# A nanobody on the helices of a phosphate transport regulator

Our starting design was a 125-residue nanobody, modelled with its CDR1 and CDR3 loops against the helices of a phosphate transport regulator from Muribaculaceae. Every structure and binding effect here came from computation, not experiment.

Target: MSFFSFLRTSGDKIFPYFEKQASCFVSAAGHLADLVRVNDISERRNHYRNIKLCETQGDAVITTLYEEMVEIKSTPFDRADVQALAAMLDDFLDMINDSAKRIIIYLPKRIDSQIIELADYIKEDAVVLESLLAQLKFLGKRPMQVLQQCERITQIEHASDDVFGEYMTFLFENEKDAIELVKYKNIVEAFEDTTDCAKEVSGLIRKIAMEK

Starting nanobody: EVQLLESGGGLVQPGGSLRLSCAASGRTSRIRSMGWFRQAPGKGREFVATISWSKGDTYYGDSVKGRFTISRDNSKNTAYLQMNSLRAEDTAVYYCAARPGSKLVFGSELLVKYWGQGTQVTVSS

Co-folded model of the target and the binder:
């Protein structure tokens, strides 16, 4: 093993951090999808507690990555993009946590099917992002697979925007309790912001993959 | 959909003070932190300060630590930068910046999603 092999291997240390971040937001998104399907408040609070644990673990991962980057001499792609990607992945996890927190704080009287559908889109975004991050270590070798998966996240964002718009129409036409309407609106706005964040993450991944 | 409007720039003598304001409007739920960058003539954009919206945690660039204070008023969706003990090298266009993340990591302009148009601060006798 040569000294130059060691330097390249040191830079490859960043990929496990992205995979750890992905493990956190996949777990959090799974809990969110479960949270919106249970009626018991104690069960919802248990799912939220697990989502909060994921968010805390993600905070530790990004902190450790930045500490490690002081010692890494070269990165496999632009150092600024490594830092930006890690921050945007943390944003996605934070938004999943915020979405669950809003349900726990607002205590809506019901969970409509549109909220469940958006939670499922967030979960699919998480799984697709996990796959994209796992492919980053093969930079430039599999560009069509990366492009196809980035396109899937764009499709999810479009579908999520459609569900959001339809639900807003439904709420303003049918929900007579203004306080409940505000709860549902603020909850789904957080969910829609989460799918938008996933699209922005995929855009940065696409940029990185196309530039090598 | 998110607009940032800066105010409070101007001409000030060395050792003086200025207070910058940045009011956010539009879909402000997309903002989880706000901050300031500056660009002096002939130089790149430099991180000044950032504040998280929910917790109020702050980070400062090394060149302004101890002299500048960032604060926020969540009811007005406004961030403030109190600039004390101003020096000639503080002369720059100051840009309000906002992002959807609450973490105060890096001071990197790559993470900024929304920019203001900038306000001029000139420190001169």
């Amino acid at each position: 093993m040569s000294f130059f092999s060691f330097l390249r291997t040191s830079g490859d240390k960043i990929f496990p951090y992205f995979e750890k971040q992905a493990s956190c937001f996949v777990s959090a998104a799974g809990h969110l999808a479960d949270l919106v399907r249970v009626n018991d408040i104690s069960e919802r609070r248990n799912h939220y507690r697990n989502i909060k644990l994921c968010e805390t673990q993600g905070d530790a991962v990004i902190t450790t990555l930045y500490e490690e980057m002081v010692e890494i001499k070269s990165t496999p792609f632009d150092r600024a993009d490594v830092q930006a990607l890690a921050a945007m992945l943390d944003d996605f996890l934070d938004m999943i946590n915020d979405s669950a927190k809003r349900i726990i704080i607002y205590l809506p009287k019901r969970i409509d099917s549109q909220i469940i559908e958006l939670a499922d889109y967030i979960k699919e975004d998480a799984v697709v992002l996990e796959s994209l991050l796992a492919q980053l270590k093969f930079l430039g070798k599999r560009p069509m697979q990366v492009l196809q998966q980035c396109e899937r996240i764009t499709q999810i964002e479009h579908a999520s925007d459609d569900v959001f718009g339809e639900y807003m129409t439904f709420l303003f036409e049918n929900e007579k309790d203004a306080i409940e309407l505000v709860k549902y609106k603020n909850i789904v706005e957080a969910f829609e912001d989460t799918t938008d964040c996933a699209k922005e993450v995929s855009g940065l991944i696409r940029k990185i993959a196309m530039e090598k | 959909e998110v607009q940032l409007l800066e105010s409070g720039g101007g001409l000030v003598q060395p050792g003086g003070s200025l207070r910058l304001s940045c009011a956010a409007s539009g879909r402000t739920s997309r903002i989880r932190s706000m901050g300031w960058f500056r660009q002096a003539p002939g130089k790149g954009r430099e991180f000044v300060a950032t504040i998280s919206w929910s917790k109020g945690d702050t980070y400062y660039g090394d060149s302004v630590k101890g002299r500048f204070t960032i604060s926020r008023d969540n009811s007005k969706n406004t961030a403030y930068l109190q600039m004390n003990s101003l020096r000639a090298e503080d002369t720059a266009v100051y840009y309000c910046a906002a992002r959807p993340g609450s973490k105060l990591v890096f001071g990197s302009e790559l993470l900024v999603k929304y920019w203001g148009q900038g306000t001029q601060v000139t420190v001169s006798s």

Numbering runs sequentially along each chain, without an antibody scheme. In CDR1, R27 and R30 paired with the target's E192 and D193, and R32 with its D98. In CDR3, R99, K103 and K113 met other acidic residues, while V105, F106, L110 and L111 lay around the target's Y66, A80 and A84.

Each variant was built on the best design so far, the incumbent, and compared with it. Swaps always name nanobody residues.

## CDR3 and the helices beneath it

We began with S108N and L110F. The serine had no steady contact, and the leucine rested on the target's A80 and A84. The pair was predicted to be advantageous and became the incumbent. N108 hydrogen-bonded to the backbone of A80, while F110 packed against the target's K207. Asparagine's longer reach may have helped.

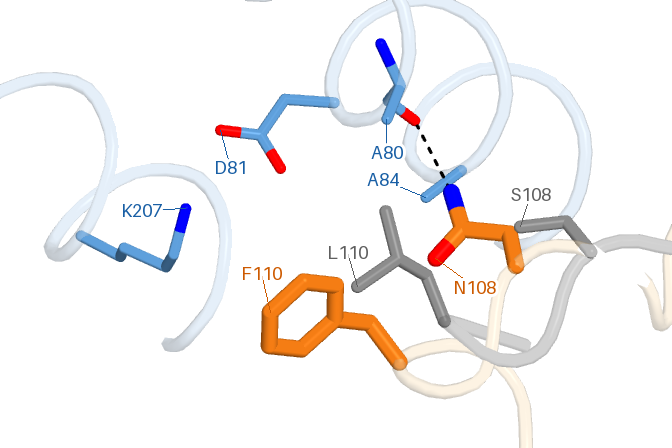
S108N and L110F near target A80, D81, A84 and K207, with old side chains gray, new ones orange and target residues blue. Here and below, any dashes link polar atoms that lie close in one sampled model; the text goes by what most predictions agree on, which may be fewer bonds.

Next came S102R and F106G. S102 grazed the target's D94, and F106 by now had no stable partner. These swaps were predicted to be tolerated, leaving the incumbent in place. R102 bridged to the target's E55, D59, D90 and D94, but K103 lost D90 and R27 lost E192, perhaps cancelling the gain.

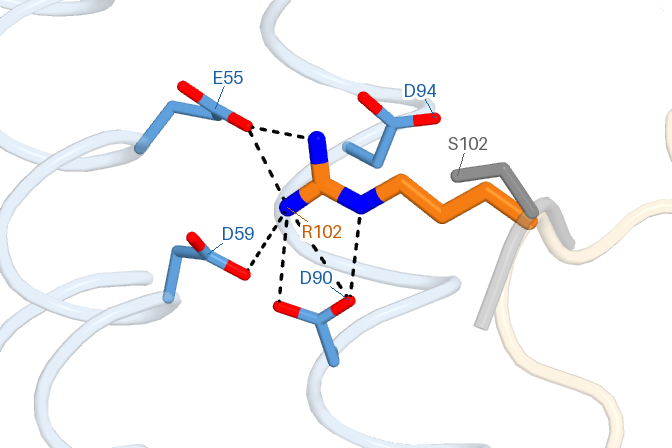
S102R with target E55, D59, D90 and D94.

S102R was then paired with S33I, at a CDR1 position without steady contact. Again the prediction was a tolerated change, and the incumbent stayed. R102 reached the target's E55, D90 and D94, while K103 gave up D90 and R32 traded D98 for D94. Salt bridges seemed partly to be redistributed.

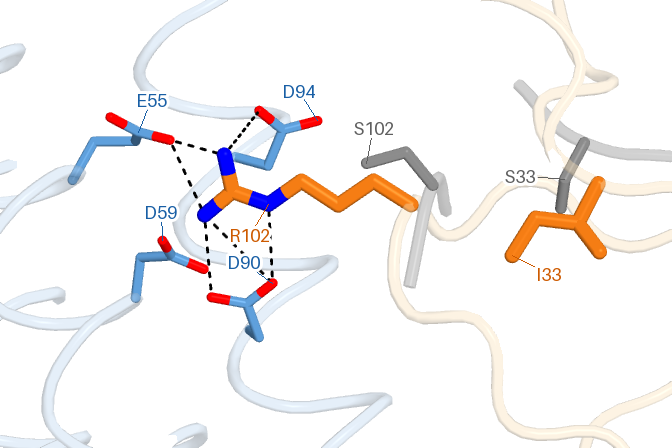
S102R and S33I, with target E55, D59, D90 and D94.

W53S, V105G and N108S followed. Of the old residues, only N108 held the target, through the A80 backbone. The variant was predicted to be damaging. That hydrogen bond vanished, and R27 and R30 lost the target's E192. Either loss could have mattered.

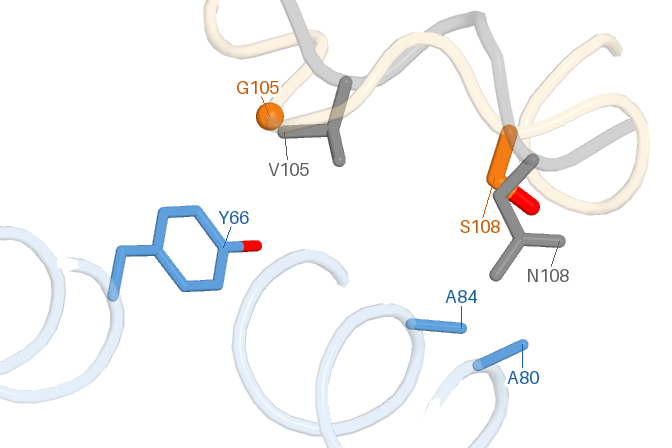
N108S and V105G with target Y66, A80 and A84.

Another variant combined S102R, V105I and F110L, where S102 brushed the target's D94, V105 had no steady partner and F110 lay on K207. Predicted to be advantageous, it took over as incumbent. R102 paired with the target's E55, I105 grazed Y66, and L110 packed on A80, D81 and A84. Since R102 had been neutral in other company, leucine's fit against the small alanines may have contributed.

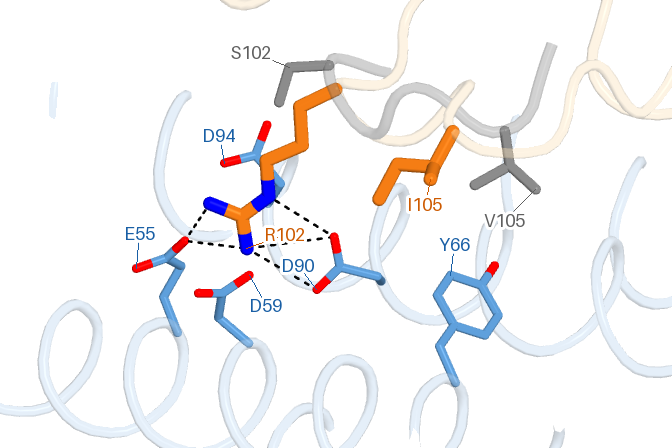
S102R and V105I with target E55, D59, Y66, D90 and D94.

## The acidic surface and its margins

S29D and R99G changed a serine without steady contact and the arginine paired with the target's D91. The predicted effect was severely damaging, and no reliable pose emerged. Adding an acid while removing a base probably suited this acidic surface poorly.

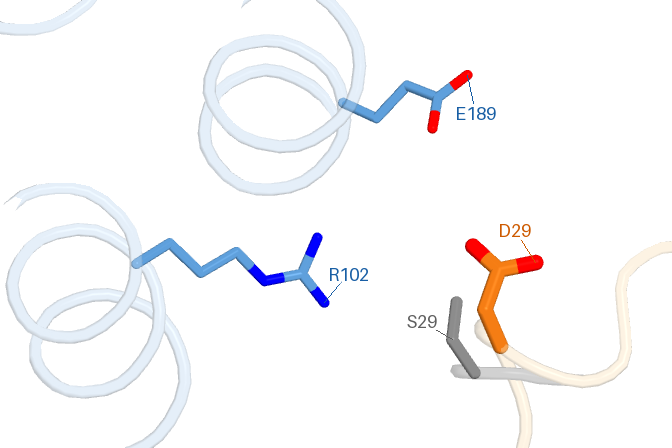
S29D with the target's own R102 and E189.

Then came R32D, N108S and K113R. R32 had bridged to the target's D94 and D98, N108 had bonded to A80, and K113 had paired with D196 and E200. Together they were predicted to be very damaging. The complex could not be placed with confidence. An aspartate facing aspartates was a likely culprit, so this said little about K113R.

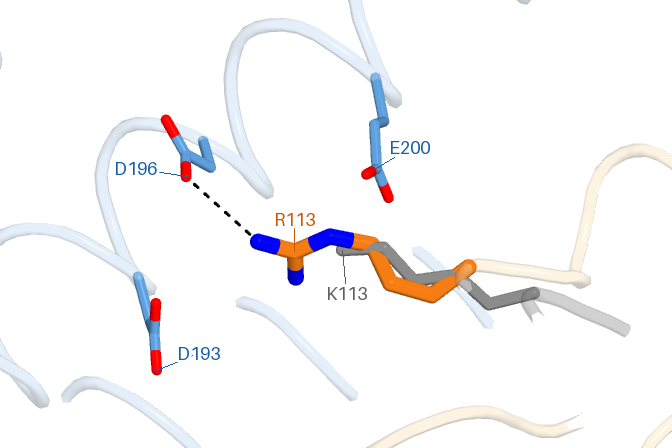
K113R with target D193, D196 and E200.

R27H, R102K and L111K replaced residues touching the target's D193, its E55, and its A84 and A87, respectively. This set, too, was predicted to be highly damaging, with no dependable pose. Histidine is mostly uncharged at neutral pH, and a lysine against alanines would lack a counter-charge. Either could have contributed.

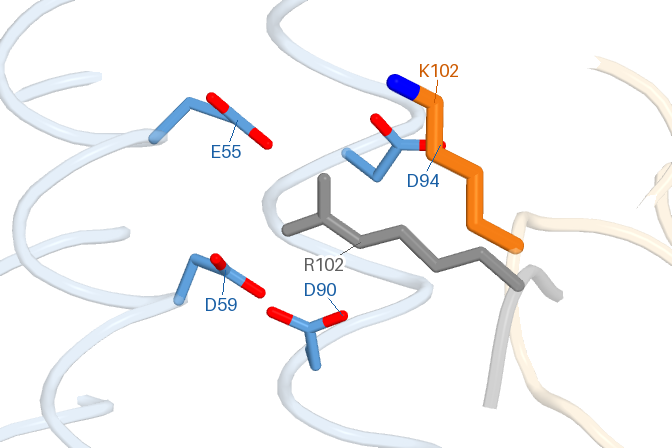
R102K, laid onto the earlier design's pose, with target E55, D59, D90 and D94.

I105K and N108S altered a light touch on the target's Y66 and the bond to A80. The prediction was damaging. Neither new residue found a steady partner, which again suggested that the backbone bond was useful.

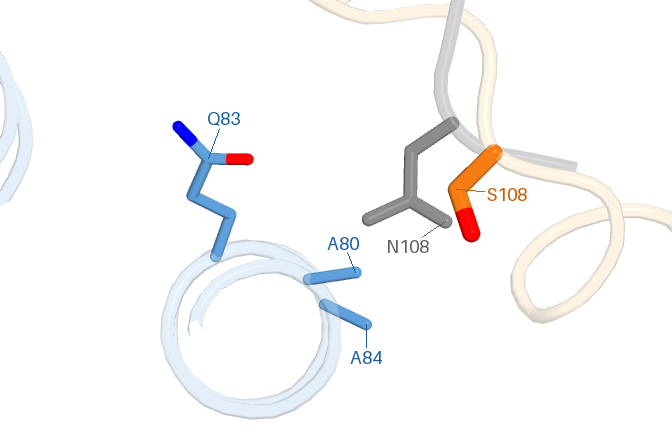
N108S with target A80, Q83 and A84.

In R32K with F106G, the arginine had spanned the target's D94 and D98, while the phenylalanine had no lasting contact. The combination was predicted to be advantageous and was carried forward. K32 kept only D94, and R27 gained the target's E189. CDR1 may have settled more comfortably, though neither swap was tested alone.

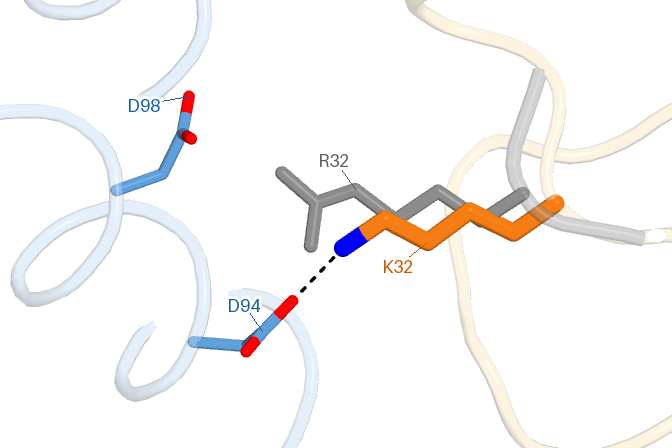
R32K with target D94 and D98.

K32G, K103G and N108Y came next. K32 had held the target's D94, K103 its D59 and I62, and N108 its A80. Modelling predicted a heavily damaging result and gave no convincing pose. Glycine could presumably replace neither the charge nor the reach of lysine.

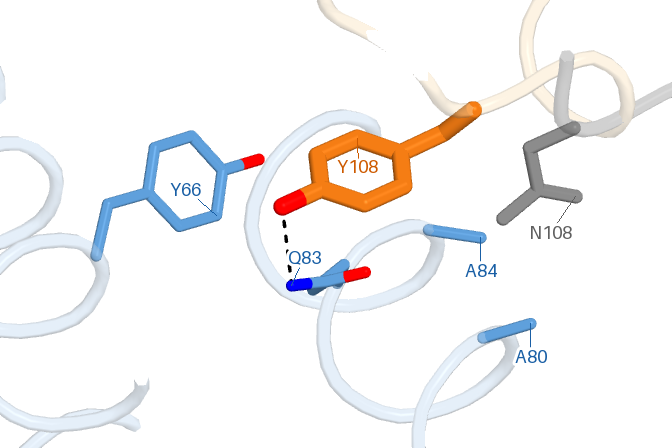
N108Y with target Y66, A80, Q83 and A84.

S29A and N108F changed a serine grazing the target's own R102 and the asparagine bonded to A80. They were predicted to be strongly damaging. Neither replacement made steady contact, and L111 left the target's A87, although the nanobody's R102 gained D94. A phenylalanine side chain cannot donate a hydrogen bond, which may explain part of the loss.

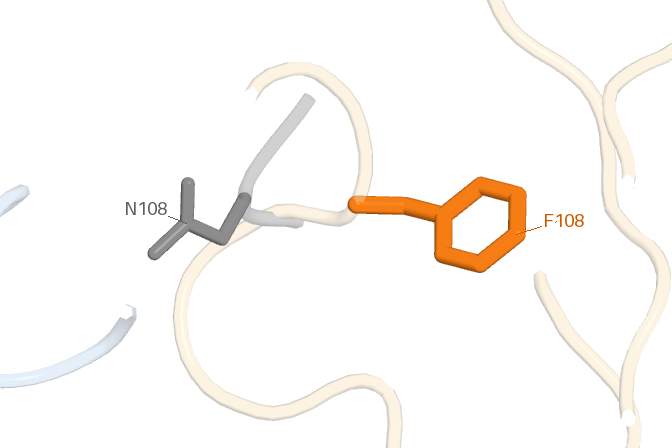
N108F, with the old binder laid onto the new pose and no target residue close enough to draw.

## Loop positions beside the contacts

S33I, S52N and L104E changed a position in each CDR, none in steady contact with the target. This variant was predicted to be advantageous and became the incumbent. The new residues also stayed clear, while R27 gained a salt bridge to the target's E192. An indirect effect on loop shape was possible, but the contacts did not explain it.

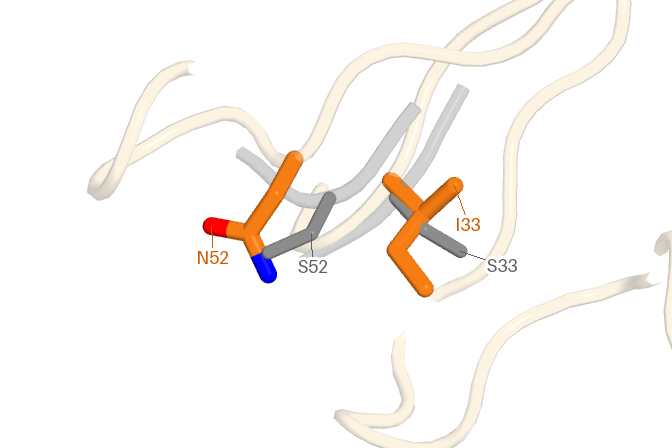
S33I and S52N, with no target residue close enough to draw.

## The centre of the interface

R99K, P100V and R102I altered CDR3 where R99 met the target's D91, P100 lay on M95, and R102 now engaged E55, D59 and D90. The outcome was predicted to be severely damaging. K99 retained D91, but V100 only skimmed M95, I102 merely packed on D94, and K32 lost its salt bridge. Losing arginine's charge and proline's rigidity could both have hurt.

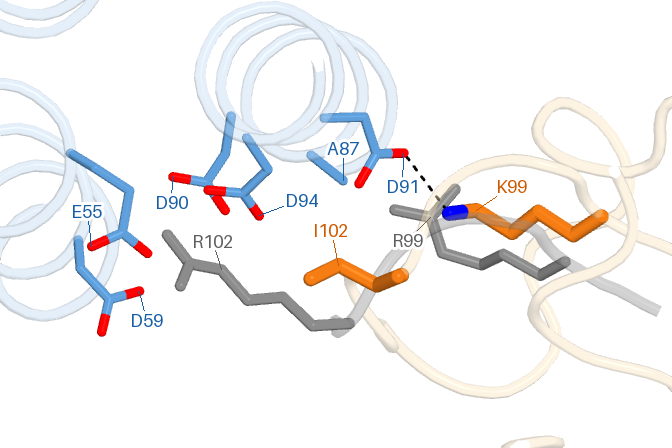
R102I and R99K with target E55, D59, A87, D90, D91 and D94.

K32R, R102S and N108S restored starting residues at positions touching the target's D94, its E55 cluster and A80. The reversal was predicted to be very damaging. R32 only brushed D98, S102 made glancing contacts, and S108 had no steady partner. K103 picked up the target's D90, apparently too little to compensate.

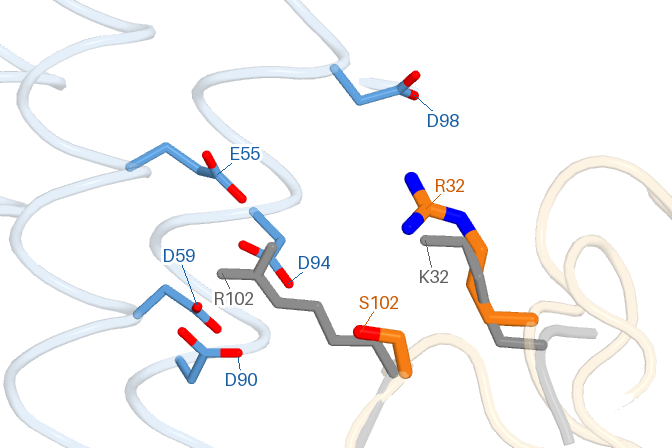
R102S and K32R with target E55, D59, D90, D94 and D98.

G101D and N108D replaced a glycine grazing the target's D91 and the asparagine on A80. A highly damaging effect was predicted, without a trustworthy pose. D101 would probably be repelled by nearby aspartates, and a charged D108 side chain could not donate a bond to the backbone.

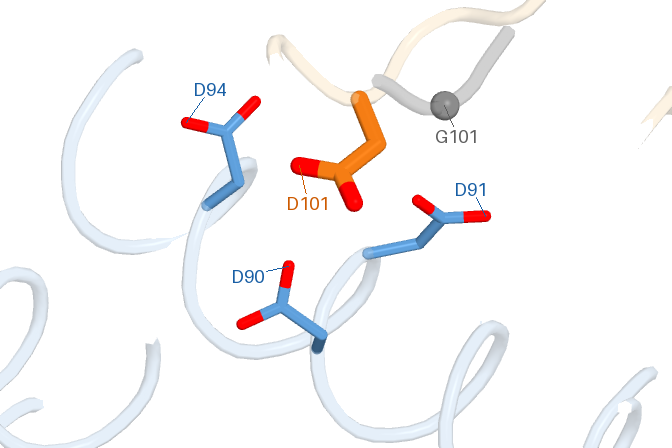
G101D with target D90, D91 and D94.

R102S was also tried with L111A, changing the arginine at the target's E55, D59 and D90 and the leucine on A84 and A87. The pair was predicted to be strongly damaging. The pose shifted, with S102 grazing the target's D91 and A111 meeting M88, while R27 lost E192, K32 lost D94 and L110 left A80. The longer side chains had probably helped hold the nanobody in register.

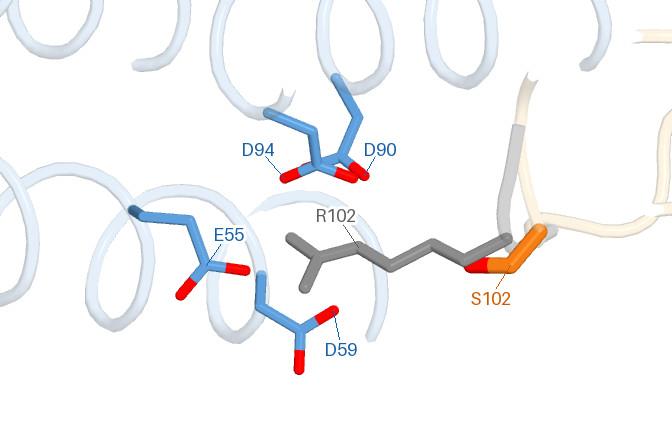
R102S with target E55, D59, D90 and D94.

R30K, K32E and G101Y changed residues that paired with the target's D193, paired with D94 and grazed D91, respectively. This was predicted to be severely damaging. K30 kept D193, and Y101 packed on the target's D91, M95 and C197 and hydrogen-bonded to E200. However, E32 found no partner, R27 lost E192 and R102 lost D90. Charge reversal, or crowding by tyrosine, may have outweighed the new contacts.

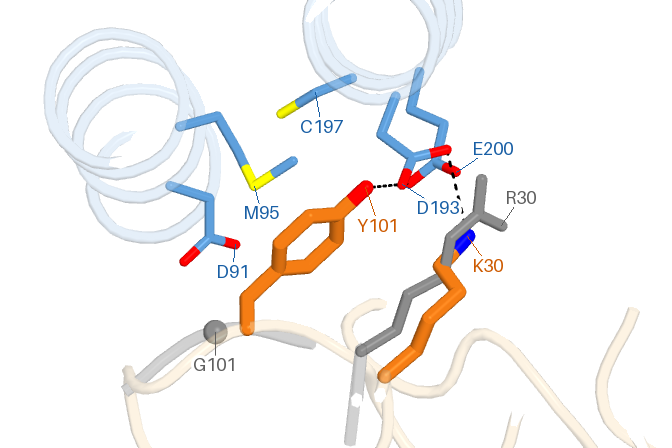
G101Y and R30K with target D91, M95, D193, C197 and E200.

## The whole interface

The best design was the incumbent established by S33I, S52N and L104E, which also carried R32K, S102R, V105I, F106G and S108N. It was predicted to be far better than the start, with a confidently modelled interface.

Final nanobody: EVQLLESGGGLVQPGGSLRLSCAASGRTSRIKIMGWFRQAPGKGREFVATINWSKGDTYYGDSVKGRFTISRDNSKNTAYLQMNSLRAEDTAVYYCAARPGRKEIGGNELLVKYWGQGTQVTVSS

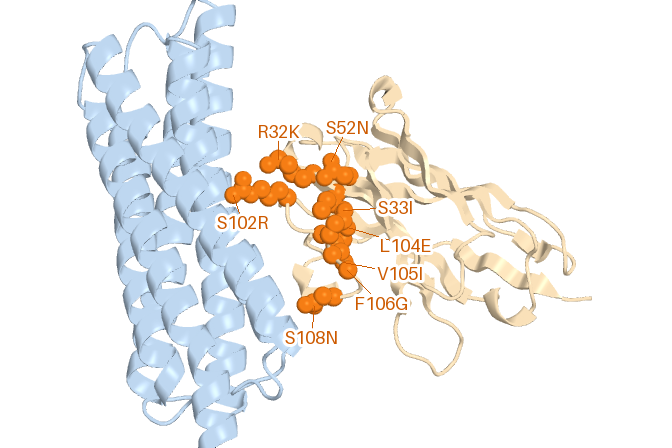
The final complex, target pale blue and nanobody pale orange, with side chains that differ from the start as orange spheres.

The predictions favored long, positive side chains across this target's acidic surface. The nanobody's R27 and R30 served the region around D193, K32 met D94, R99 met D91, R102 and K103 covered the E55, D59 and D90 cluster, and K113 met D196 and E200.

Alongside those charges, they favored proline at 100 against the target's M95, leucines at 110 and 111 over its A80, A84 and A87, and asparagine at 108 for the A80 backbone.

Because swaps came in groups, individual roles remain inferences. Still, the predictions argued against acids at nanobody positions 32 and 101, stripping away the basic residues, replacing N108, or putting a charged or tiny residue at 111. An acid without steady target contact, such as E104, could be accommodated, and extra contacts did not guarantee a better predicted binder.